# Reading a minibinder's interface with the BarA HPt domain

The starting design is a 64-residue, three-helix minibinder that the calculation cannot place on its target with any certainty. That target is the HPt domain of BarA, a signal transduction histidine kinase from Escherichia coli.

Target sequence: KTDLARDMLQMLLDFLPEVRNKVEEQLVGENPEGLVDLIHKLHGSCGYSGVPRMKNLCQLIEQQLRSGTKEEDLEPELLELLDEMDNVAREASKILG

Starting design: SLAAYAAILVAAVAQEAEEEGIPVDTEEQGEAAVRRMVSKRFSPEETEEIMEVLRPAIESVYNN

Structure prediction before any mutation:
Amino acid sequence: KTDLARDMLQMLLDFLPEVRNKVEEQLVGENPEGLVDLIHKLHGSCGYSGVPRMKNLCQLIEQQLRSGTKEEDLEPELLELLDEMDNVAREASKILG
Amino acid sequence: SLAAYAAILVAAVAQEAEEEGIPVDTEEQGEAAVRRMVSKRFSPEETEEIMEVLRPAIESVYNN
């Protein structure tokens, strides 16, 4: 019997570094191509899943980026998003043991 | 929770699929892209079990 939850958590941990790298590129002012699309996808997927802090951060960041707000002015919000991703990854790793 | 992990996984997988050139413009395309990425790692039976968990998060991407 395969433990479905463990399989999903492992897959999450395989993909999470790419998501974090996209957010980190925004913080250091590198090419942010695709960040808005990633944030939009994350915001949409969070609408079902009961992660209100991540959802609220994604909504705020997306609105600001689309309105032309500079990345340096969103650094606190992006750092909070990174922290929330780290919290989720930490929870997943704890479950996996 | 499992739902929280599903949300992040869906976003990450859909982004990678789009970067590979796999279309993700419609909900049907998004589901197919996620299934393709999951199936690389799991058997067909496991893939469908995982897709059952991921489907609400996928639908939410396209419905906000």

Every structure and effect described here is computed, and none has been measured in a laboratory. Each mutant is compared with its parent, the best design so far.

## 1. E46R

Binder E46 lies in helix 3, with no reliable contacts to inspect. What does reversing its charge do?

Prediction: The mutant is strongly favored by the calculation and becomes the parent. R46 forms a salt bridge with target D7, hydrogen-bonds to the backbone of target T2 and rests against target L4. Glutamate was probably repelled by this acidic neighborhood.

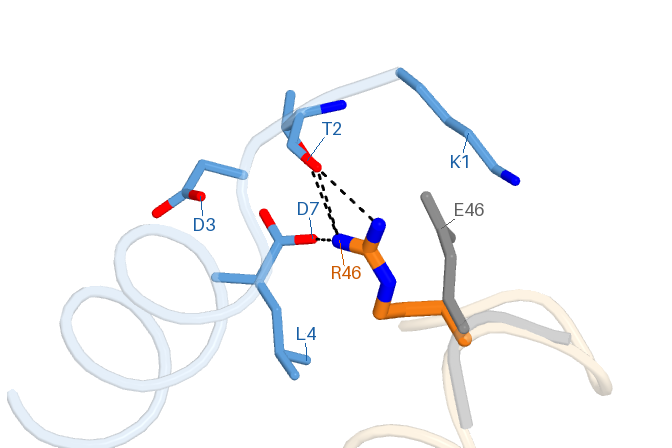
E46R, with the old side chain gray, the new one orange, and target residues including T2, L4 and D7 blue. In every panel, a dashed line is a polar contact in that particular model; only those that persist from model to model count as bonds in the text.

## 2. A11E

Binder A11, in helix 1, sits against target K41 and L42. How does glutamate fare beside that lysine?

Prediction: Predicted binding is far weaker, so alanine stays. E11 keeps both neighbors, but hydrogen bonds from binder A7 and Q15 to target S45 and K41, respectively, disappear. The site seems too tight for a larger, charged group.

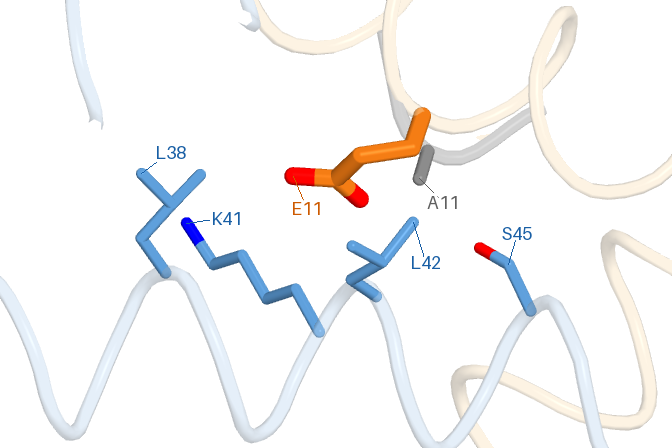
A11E beside target K41, L42 and S45.

## 3. M37Q

From helix 2, binder M37 touches target F15. What happens with a polar side chain of similar length?

Prediction: The mutant underperforms in silico and is dropped. Q37 still reaches F15, while binder E16 loses touch with it. An amide is plausibly a poorer partner than methionine for an aromatic ring.

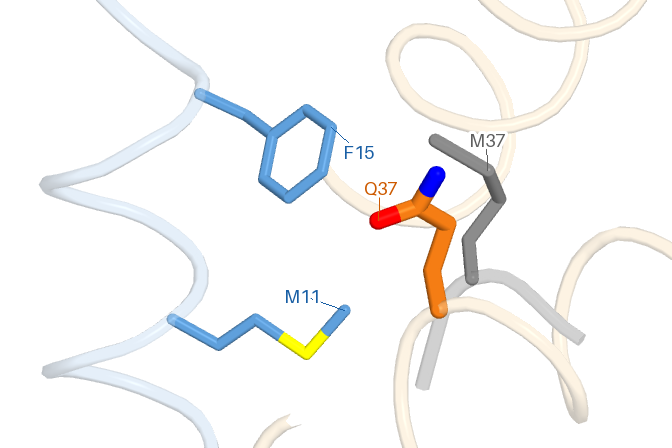
M37Q with target M11 and F15.

## 4. V53F

Binder V53, in helix 3, leans on target M8. What does an aromatic ring do here?

Prediction: The replacement is predicted to be damaging, and valine remains. F53 meets the same methionine, but binder L2 loses its contact there. The bulk may displace neighbors without finding a new partner.

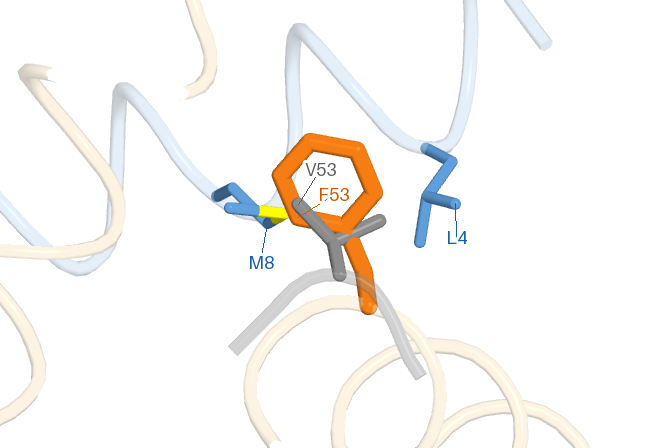
V53F near target L4 and M8.

## 5. A12L

In helix 1, binder A12 contacts only target F15. How does the site respond to leucine?

Prediction: This mutant is expected to be a stronger binder and is carried forward. The leucine reaches target L16 and V19 as well as F15, apparently filling hydrophobic space that alanine left empty.

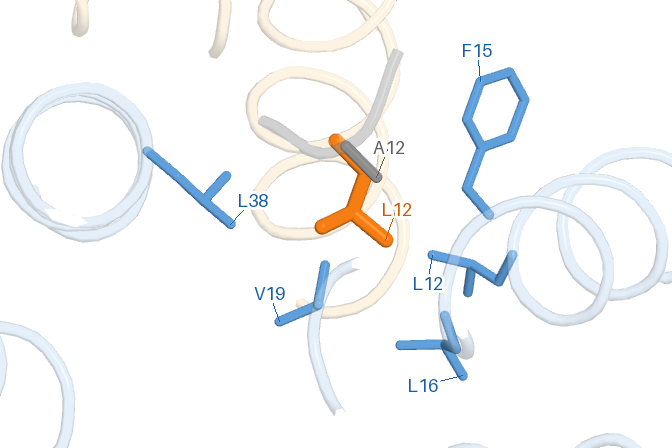
A12L among target F15, L16, V19 and L38.

## 6. V13L

Next along the helix, binder V13 also touches target F15. Does a longer side chain matter?

Prediction: Predicted binding is essentially unchanged, and the parent stands. L13 still meets only F15. Nearby, binder L9 gains that ring while binder L12 loses target L16, shifts that may cancel.

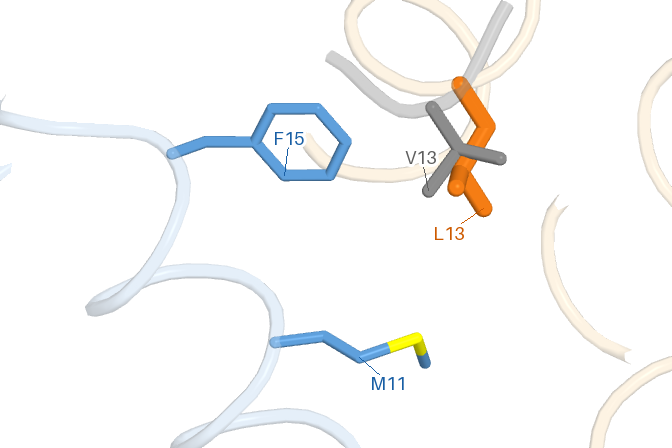
V13L beside target M11 and F15.

## 7. A14L

Binder A14, in helix 1, lies against target K41. What comes of enlarging it to leucine?

Prediction: The calculation has no real preference, so alanine is retained. L14 touches the same lysine and nothing else, suggesting that the added carbons find little to cover.

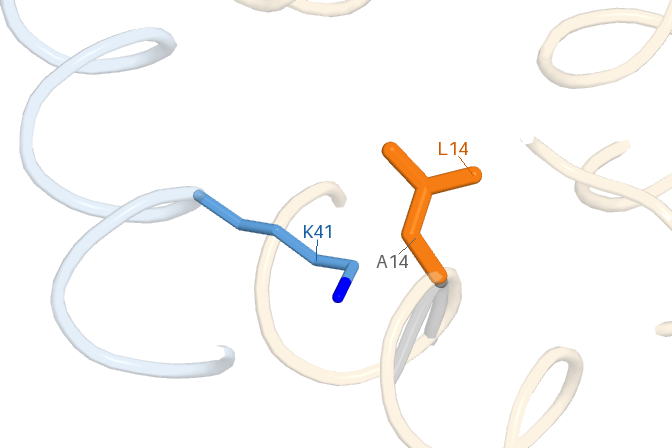
A14L next to target K41.

## 8. I8L

Binder I8 extends from helix 1 to target L12, M54 and V88. Is its isomer, leucine, interchangeable with it?

Prediction: Leucine is disfavored by the calculation and set aside. It loses target V88, and binder A11 no longer contacts target K41 or L42. The position of the branch probably matters for seating the helix.

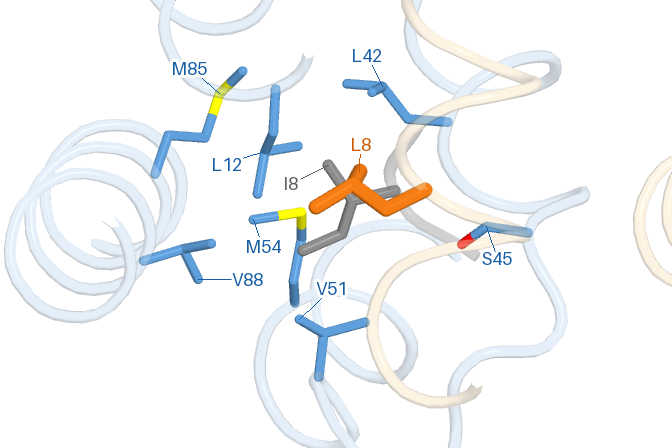
I8L among target L12, L42, M54 and V88.

## 9. Y5I

Binder Y5, in helix 1, contacts target L9, L12 and V88. What follows from trading its ring for isoleucine?

Prediction: The mutant slightly outperforms the parent in silico and takes its place. I5 keeps target L9 and L12, gives up V88, and adds M8 and A92. A compact hydrophobe may let the helix settle, as binder A4 now touches target V88 and binder I8 reaches target M85.

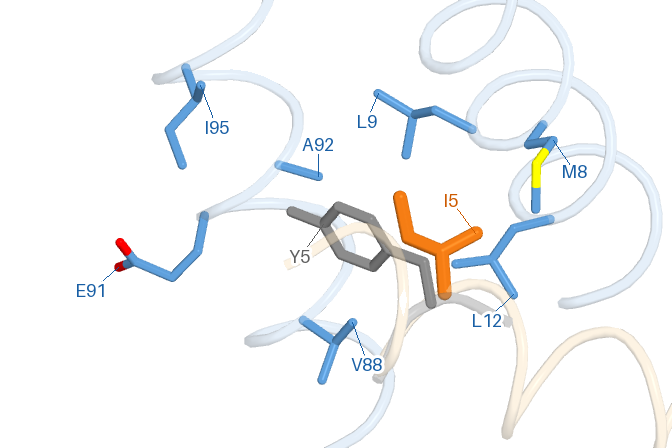
Y5I with target M8, L9, L12, V88 and A92.

## 10. L12W

Binder L12 now rests on target F15, V19 and L38. What does tryptophan do in this space?

Prediction: The replacement is predicted to be tolerated, without benefit, and is not kept. W12 retains those partners and extends to target E18 and K22. Losses elsewhere, including binder I5 against target A92, may offset the wider reach.

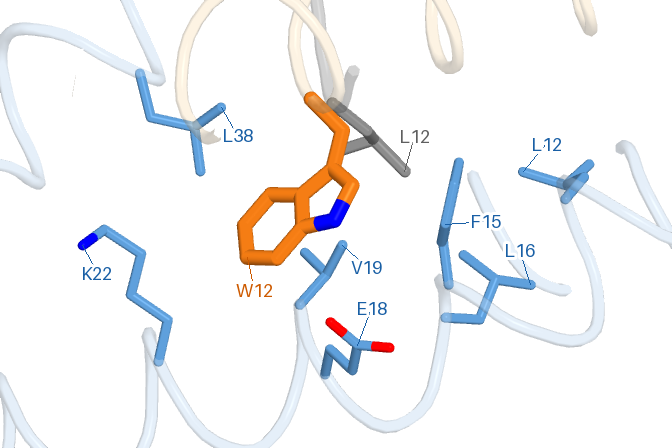
L12W among target F15, E18, V19, K22 and L38.

## 11. A14L

Binder A14 still touches target K41. Does leucine behave differently now that the parent carries Y5I?

Prediction: Modelled binding again stays level, and alanine remains. K41 is still leucine's only target partner, consistent with a position that has room for bulk but little use for it.

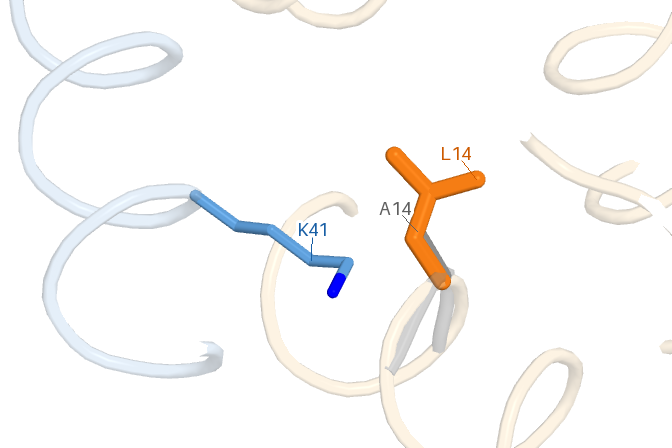
A14L alongside target K41.

## 12. V13L

Binder V13 likewise remains against target F15. How does leucine fare here with Y5I present?

Prediction: This time it is predicted to be advantageous, giving a new parent. L13 contacts F15, as binder L9 now does, while binder F42 gains target M11 and binder Q15 hydrogen-bonds to the backbone of target G34. Only Y5I distinguishes this mutant from mutant 6, so the effect appears to depend on position 5, perhaps through the seating of helix 1.

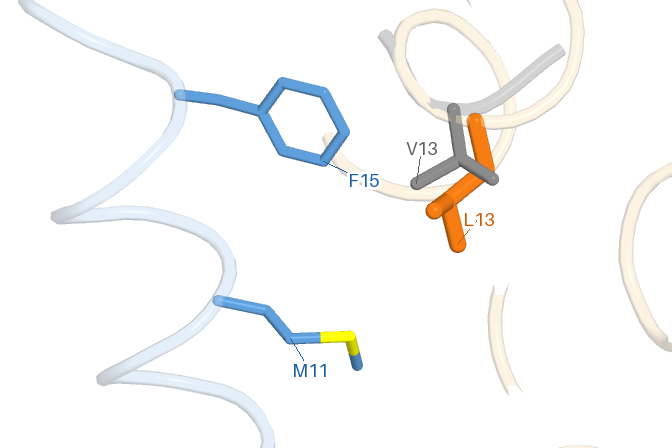
V13L with target M11 and F15.

## 13. L12F

Binder L12 continues to meet target F15, V19 and L38. What about phenylalanine, a smaller aromatic than tryptophan?

Prediction: Mutant and parent perform about equally in silico, so leucine stays. F12 keeps those contacts and adds target L12, L16 and M85. The contacts alone do not explain the tie, though leucine may already fill the space that matters.

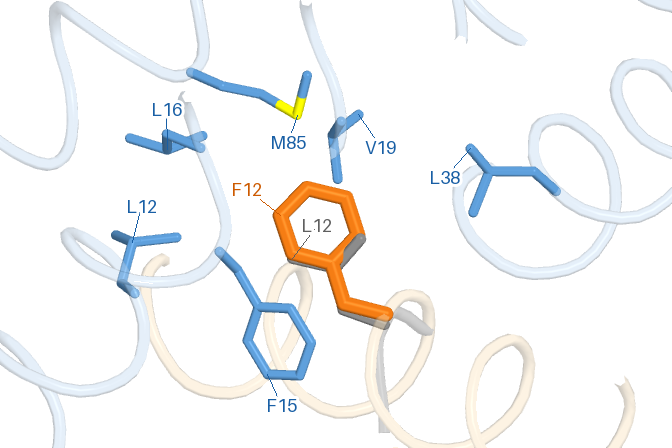
L12F surrounded by target L12, F15, L16, V19, L38 and M85.

## 14. R46V

Binder R46 now forms salt bridges with target D3 and D7 and lies against target L4. What happens with a short, uncharged valine?

Prediction: The mutant is expected to bind about as well as the parent, which is retained. V46 only grazes D7, and both salt bridges are gone. This suggests that the large gain from E46R owed more to removing a negative charge than to adding a positive one, although the intervening replacements could also make arginine dispensable.

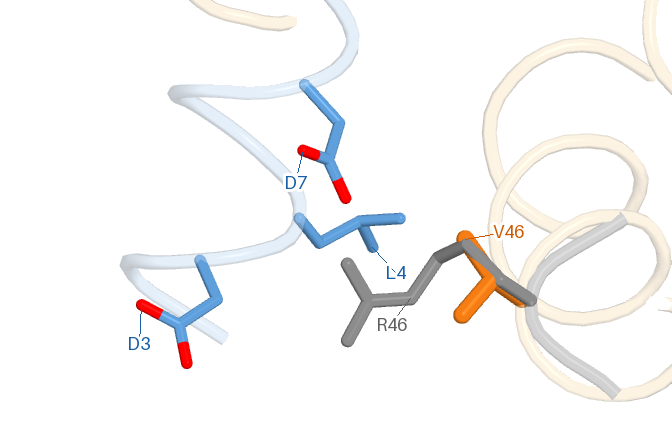
R46V near target D3, L4 and D7.

## 15. A3N

Early in helix 1, binder A3 makes only glancing contact with target Y48 and S49. What difference does an amide make?

Prediction: The calculation finds little difference, and the replacement is not adopted. N3 lies against Y48 and hydrogen-bonds to it. At the interface's edge, such a bond may simply replace one with water.

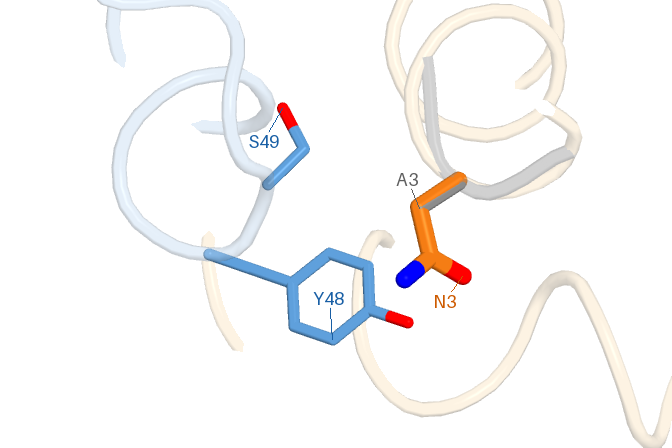
A3N beside target Y48 and S49.

## What the target asks of a binder

The best design overall is mutant 12, carrying Y5I+A12L+V13L+E46R. Its predicted binding is far stronger than that of the starting design, and its interface is modelled with confidence.

Final design: SLAAIAAILVALLAQEAEEEGIPVDTEEQGEAAVRRMVSKRFSPERTEEIMEVLRPAIESVYNN

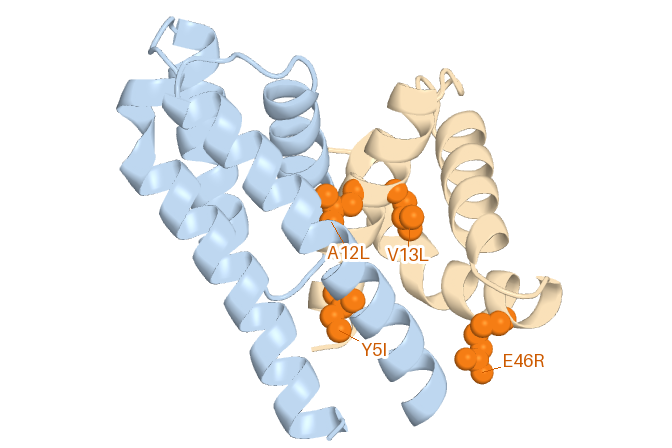
The final complex, with the target pale blue, the binder pale orange, and side chains that differ from the start as orange spheres.

The predictions favor a hydrophobic face on helix 1 as the core of the interface. Binder position 8 prefers isoleucine to leucine against target L12, M54 and V88, and position 5 slightly prefers isoleucine to tyrosine. Position 12 calls for a sizeable hydrophobe against target F15, V19 and L38, where leucine suffices and aromatics add nothing. Leucine at 13 helps once I5 is present. Alongside this face, binder Q15 and E18 make polar contacts with target K41, and binder E19 with target K22, though none of these is varied.

The other helices give support, with methionine favored over glutamine at binder position 37, and arginine or valine acceptable at 46. The calculations argue against glutamate at 46, near target D3 and D7, against glutamate in place of the small A11, and against phenylalanine in place of V53. Extra bulk at 14 or a hydrogen bond at 3 brings no predicted gain, so fit and compatible charge appear to matter more than added contacts.